# Side-chain swaps in a minibinder against FlgN

Target, flagella synthesis protein FlgN from Enterobacteriaceae: MTRLSEILDQMTAVLNDLKTVMDAEQQQLSVGQINGSQLQRITEEKSSLLATLDYLEQQRRLEQKRAAQRKR

Starting minibinder, 76 residues: MSEAEKQFAEDEKIFAEEYPDEKELLEVIRESRKEASPPVAAKLFLMAAAVANQDLSDEEKIKLFREQFEILKKAQ

The two are predicted to dock like this:
């Protein structure tokens, strides 16, 4: 499995987790009585997943630039 | 041109070189960028590469990319 392929697989997994967290956030907001502690935990998980995406994007850029430059 | 525009143009060039047959997906990326906030726009080619790498039809790739774009917009 290539390094770029591993980065892209990790991104797919992170986006799946993000969808789950976003669904949980919507459920929490729709029940009429908001649990502040649970909403804080959801917010922290969402922030962590977004930070992971930023990291993966930086790694993807590096790998794709290196691959393109070496082929040329 | 701005730093963000320079980065997008460079990423577009690299994507087109790595995935020359993904012309429809590239057009969807350009369309999506027009609606994207800066943090979302910065991740479009990460999403596109992940979709292009999957064993999917062109129609399935476009559908998956659009779904993931909406998730990211809501999260950001």
């Amino acid at each position: 499995m290539t390094r770029l392929s591993e980065i892209l697989d990790q991104m797919t997994a992170v986006l799946n987790d993000l969808k789950t967290v976003m669904d949980a956030e919507q459920q929490q907001l729709s029940v009429g009585q908001i649990n502040g502690s649970q909403l804080q935990r959801i917010t922290e998980e969402k922030s962590s997943l977004l930070a992971t995406l930023d990291y993966l994007e930086q790694q993807r850029r590096l790998e794709q630039k290196r691959a393109a430059q070496r082929k040329r | 041109m701005s730093e963000a525009e320079k980065q997008f143009a460079e990423d577009e060039k690299i994507f087109a070189e790595e995935y020359p047959d993904e012309k429809e997906l590239l057009e969807v990326i350009r369309e999506s960028r027009k609606e994207a906030s800066p943090p979302v726009a910065a991740k479009l080619f990460l999403m596109a590469a992940a979709v292009a790498n999957q064993d999917l039809s062109d129609e399935e790739k476009i559908k998956l990319f659009r779904e993931q774009f909406e998730i990211l917009k809501k999260a950001q």

The site lay along FlgN's helices. Target L8, M11, L15, L18, M22, L50 and L53 offered a hydrophobic surface to binder helices 3 and 4, while binder helix 1 faced a polar stretch including target E57, R60, R61, Q64 and K65. All structures and binding effects described here were computed, and none has been checked by experiment.

Each design was made from, and compared with, the best one so far, called the incumbent. Swaps always refer to binder residues.

## Q68N and L72I

Swapping Q68N and L72I in helix 4 left the ranking essentially unchanged. The shorter N68 still lay against target L15. I72 packed on target L15 and L53, where leucine had only grazed L50 and L53, but binder M47 lost target L15, so the packing may simply have been redistributed. The starting design remained the incumbent.

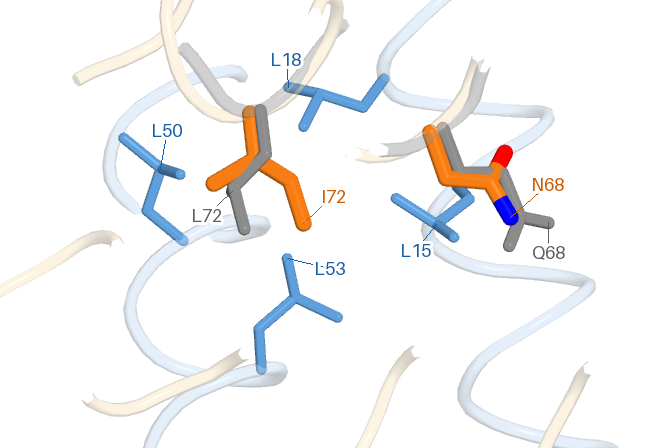
Q68N and L72I near target L15, L18, L50 and L53, with old side chains gray, new ones orange and target residues blue. Throughout, dashed lines are the polar contacts of just the one model drawn; the text counts only contacts that most of the models share.

## K43L

K43L, in helix 3, was predicted to improve binding. The lysine had rested on target L53 and formed a salt bridge with D54. Leucine gave up the bridge and kept L53, while binder L72 gained contact with target L15. A nonpolar side chain probably suited this edge of the leucine patch better than a charge that is costly to strip of water. This design became the incumbent.

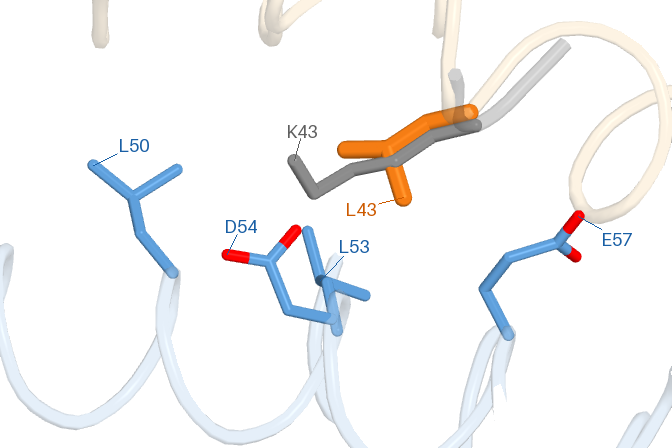
K43L beside target L50, L53, D54 and E57.

## L43R and Q76E

The design with L43R and Q76E ranked far worse. R43 stayed on target L53 and restored the bridge to D54, while E76, at the binder's C-terminus, largely lost glutamine's packing on target L50. Both swaps put charge beside target leucines, a plausible cost, though their shares could not be separated. Neither was kept.

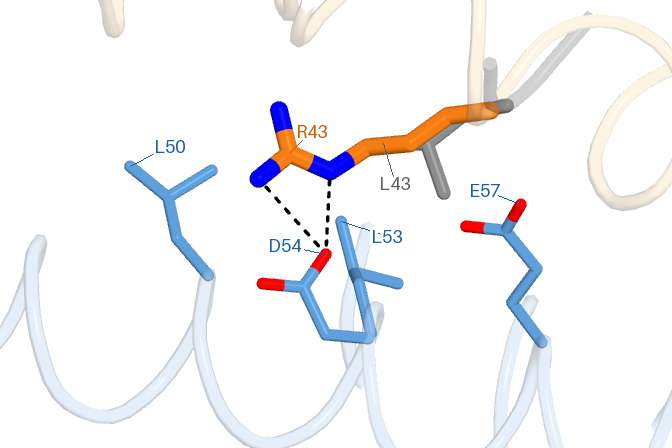
L43R with target L50, L53, D54 and E57.

## Q7R and N53E

Together, Q7R and N53E were predicted to boost binding. In helix 1, Q7 had only brushed target R61; arginine packed against it, despite their like charges, and bridged to target E57. In helix 3, E53 lay on target L8 as asparagine had. Binder E10 and D11 also gained salt bridges to target R61, K65 and R60. Better charge pairing may explain the gain, but neither swap was tried alone. Both entered the incumbent.

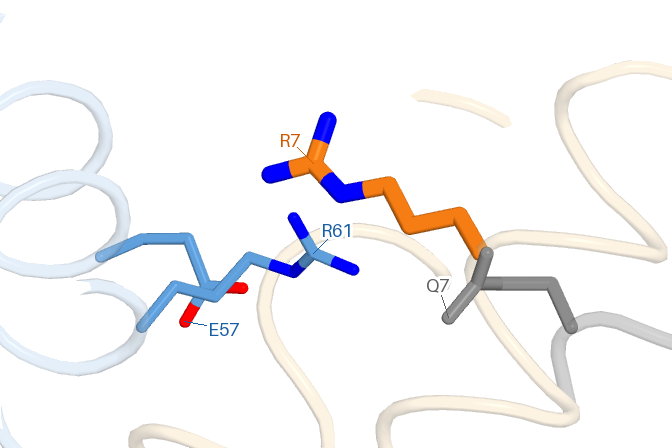
Q7R next to target E57 and R61.

## L46G and L64Q

With L46G and L64Q, the design ranked better. L46, in helix 3, had packed on target M11, L56, E57 and R60, whereas glycine made only glancing contact there. Position 64, in helix 4, had no persistent target contact with either side chain. Meanwhile, binder E18 gained packing on target Q64, A68 and K71. Removing bulk may have let the helices settle differently, although L64Q could have contributed indirectly. Both swaps were carried forward.

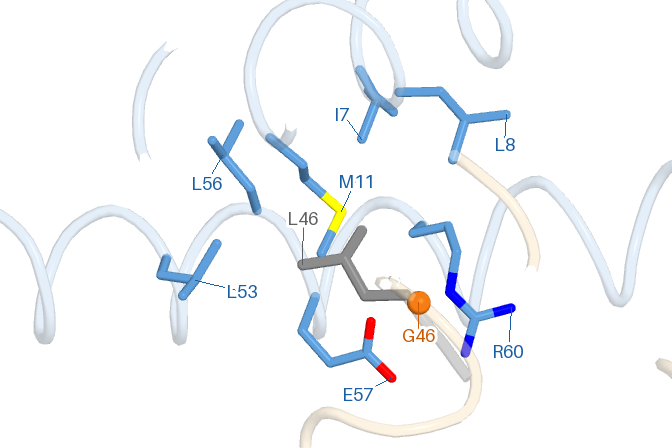
L46G facing target I7, L8, M11, L53, L56, E57 and R60.

## E10R and G46W

E10R with G46W was predicted to diminish binding sharply. E10 had bridged to target R61 and K65, and arginine found no stable partner on that positive surface. W46 added packing on target M11, L15, L53 and R60, but binder I14 lost target K65. Charge reversal, crowding or both could have been responsible, and the incumbent stood.

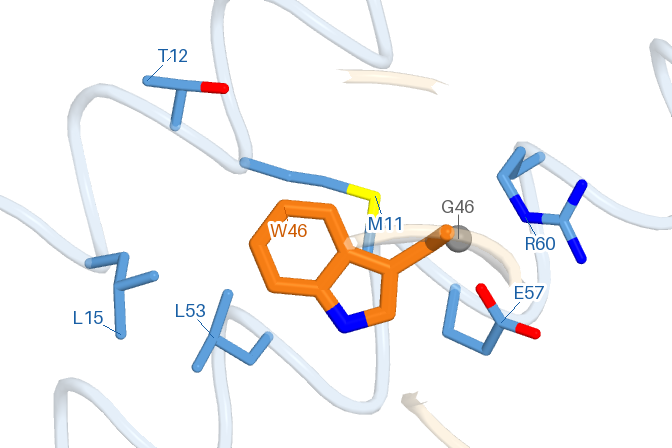
G46W among target M11, T12, L15, L53, E57 and R60.

## Y19V

Y19V, in the loop after helix 1, ranked about level with the incumbent. Tyrosine had packed on target Q64 and hydrogen-bonded to it, while valine scarcely reached it. That bond therefore seemed dispensable, perhaps because water can satisfy an exposed glutamine equally well. Y19 was retained.

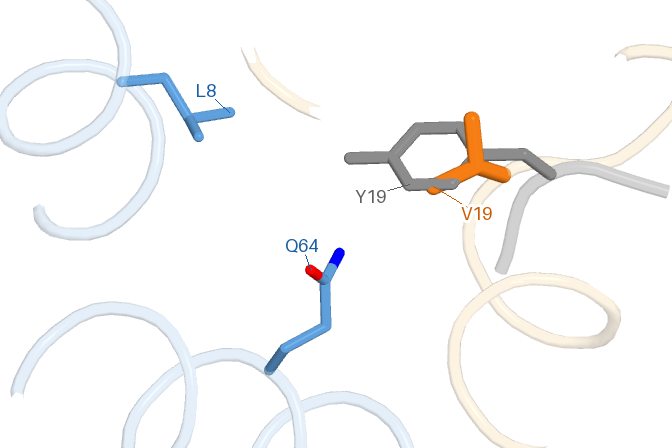
Y19V with target L8 and Q64.

## F45R and A75R

Combining F45R and A75R was predicted to impair binding severely. The complex could no longer be modeled with confidence, leaving no new contacts to interpret. A75, in helix 4, had nestled against target L18, M22 and L50, an unlikely home for a long, charged side chain. F45 had only skimmed target R60 but may have supported the binder's own fold. Both swaps were dropped.

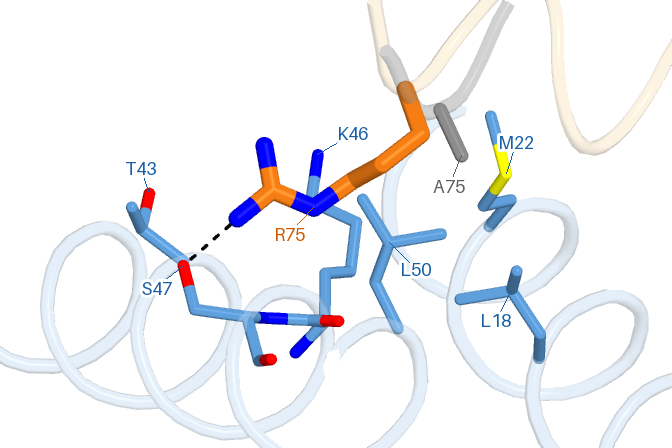
A75R with target L18, M22, T43, K46, S47 and L50.

## G46P and A75Q

G46P plus A75Q also ranked far worse. No reliable placement of the binder emerged. Proline lacks a backbone hydrogen-bond donor and could have kinked helix 3 where glycine had lain near target M11, while glutamine brought a polar amide to alanine's hydrophobic site. Either might have sufficed, and the incumbent was unchanged.

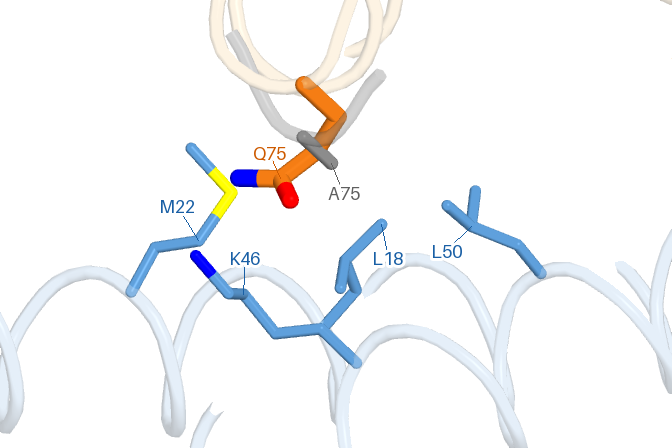
A75Q near target L18, M22, K46 and L50.

## L43A and Q76K

A large drop in binding was predicted for L43A with Q76K. Leucine had covered target L53 and E57, but alanine lost the former and hardly met the latter. K76 kept glutamine's contact with target L50 and added a salt bridge to D54. Lost hydrophobic cover was a plausible cause, though the lysine may have shared the blame. Neither swap was adopted.

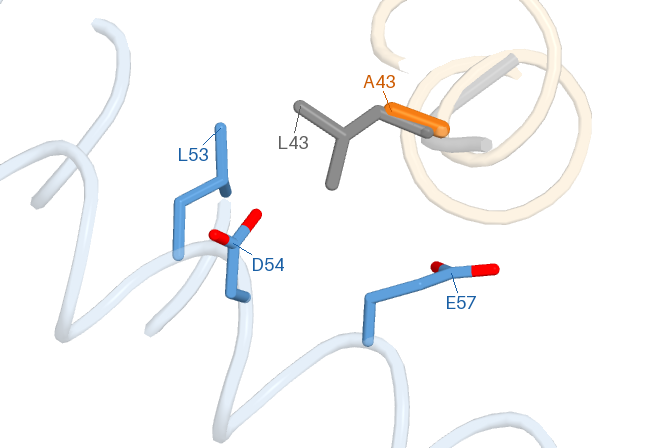
L43A opposite target L53, D54 and E57.

## D21G and Q68N

D21G and Q68N made no appreciable difference to the ranking. Loop position 21 had no lasting target contact before or after. N68 preserved the packing on target L15 and added a hydrogen bond to K19, with no evident net benefit. The incumbent stayed.

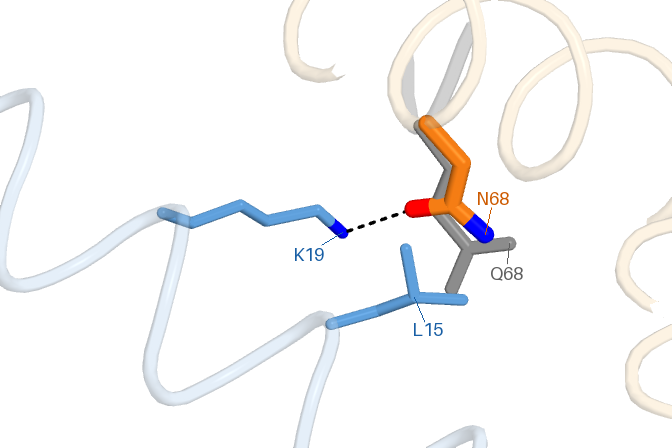
Q68N alongside target L15 and K19.

## D11K

On its own, D11K in helix 1 was predicted to impair binding. Aspartate had bridged to target R61, despite sitting near the acidic E57. Lysine still touched R61 but set one positive charge against another, and binder E10 lost its bridge to target K65. The acid evidently suited this basic patch better, so D11 was kept.

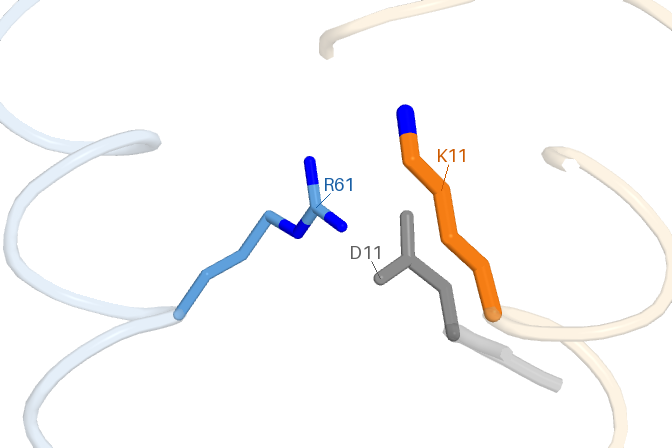
D11K against target R61.

## G46I and A75L

The pair G46I and A75L ranked worse. I46 regained the original leucine's contacts with target M11, L56, E57 and R60, and L75 met the same target L18, M22 and L50 as alanine. Binder E10, however, lost its bridges to target R61 and K65. Extra bulk at either position may have shifted the binder, and both swaps were discarded.

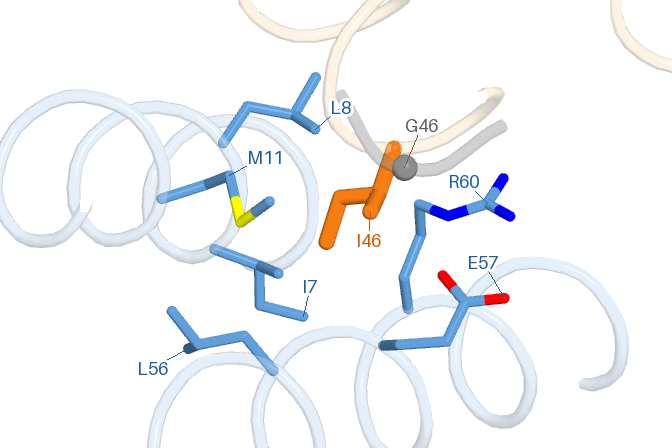
G46I amid target I7, L8, M11, L56, E57 and R60.

## A50W and L72I

A50W with L72I was predicted to diminish binding. In helix 3, tryptophan kept alanine's contact with target L8 and added packing and a hydrogen bond at T12, while I72 touched target L15 as leucine had. Elsewhere, binder E53 lost target L8, and binder E18 and Y19 lost packing on target Q64. The large ring may have wedged the partners apart. The incumbent held.

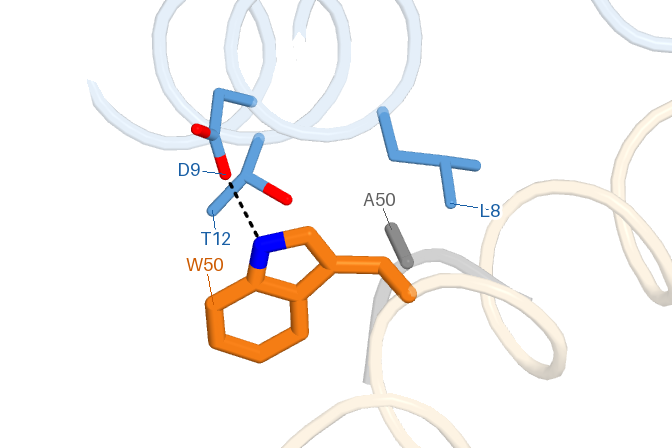
A50W by target L8, D9 and T12.

## A50G and L72I

Pairing A50G with L72I gave much the same ranking as the incumbent. Contact loosened between G50 and target L8, and between I72 and target L15, while binder M47 picked up L15. Because this design differed from the previous one only at position 50, it pointed to tryptophan as the source of that loss. Neither swap was carried forward.

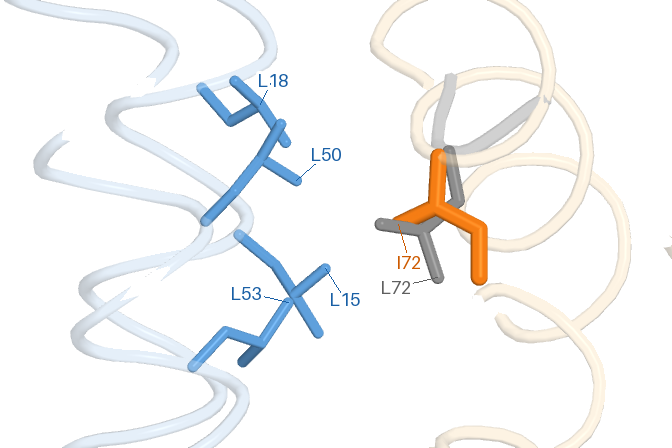
L72I near target L15, L18, L50 and L53.

## K13Q

K13Q, in helix 1, had no clear effect on predicted binding. Lysine had sat near the like-charged target R72, which glutamine only grazed. Any repulsion at this peripheral spot was probably weak, and K13 remained.

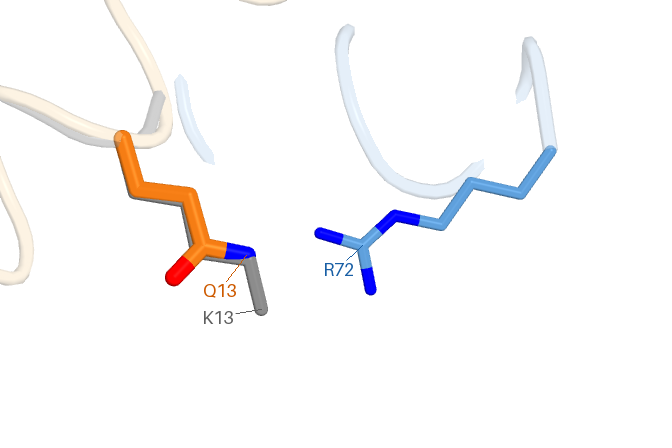
K13Q beside target R72.

## The final design

The best design overall came from the L46G and L64Q step and also carried K43L, Q7R and N53E. It ranked far better than the start, with a confidently predicted interface.

Final sequence: MSEAEKRFAEDEKIFAEEYPDEKELLEVIRESRKEASPPVAALLFGMAAAVAEQDLSDEEKIKQFREQFEILKKAQ

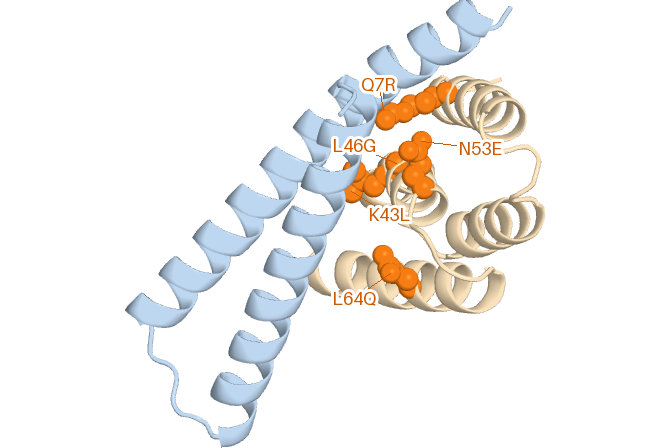
The final complex, with the target pale blue, the binder pale orange and side chains that differ from the start as orange spheres.

## What FlgN wants from a binder

On the hydrophobic surface, the predictions favored close fit over added bulk. Binder L43 covered target L53, binder I71, L72 and A75 met target L15, L18 and M22, and binder Q76 rested on target L50. Leucine beat lysine at position 43 directly, and position 50, facing target L8, did better small than with tryptophan. Designs also fared best with glycine at 46 and alanine at 75, although those positions were only ever changed alongside others.

On the polar stretch, the predictions favored an acid at binder position 11 and, less certainly, at 10, facing target R61 and K65. Binder I14 packed on target Q64 and K65, and binder E17 and E18 paired with target R72 and K71, but these three were never varied. R7 and E53 were supported only as a pair, while positions 13, 19, 21, 68 and 72 tolerated the swaps tried.

The predictions argued against positive charge at 10 or 11, bulk at 46, 50 or 75, proline within helix 3, and giving up leucine at 43 for a salt bridge to target D54.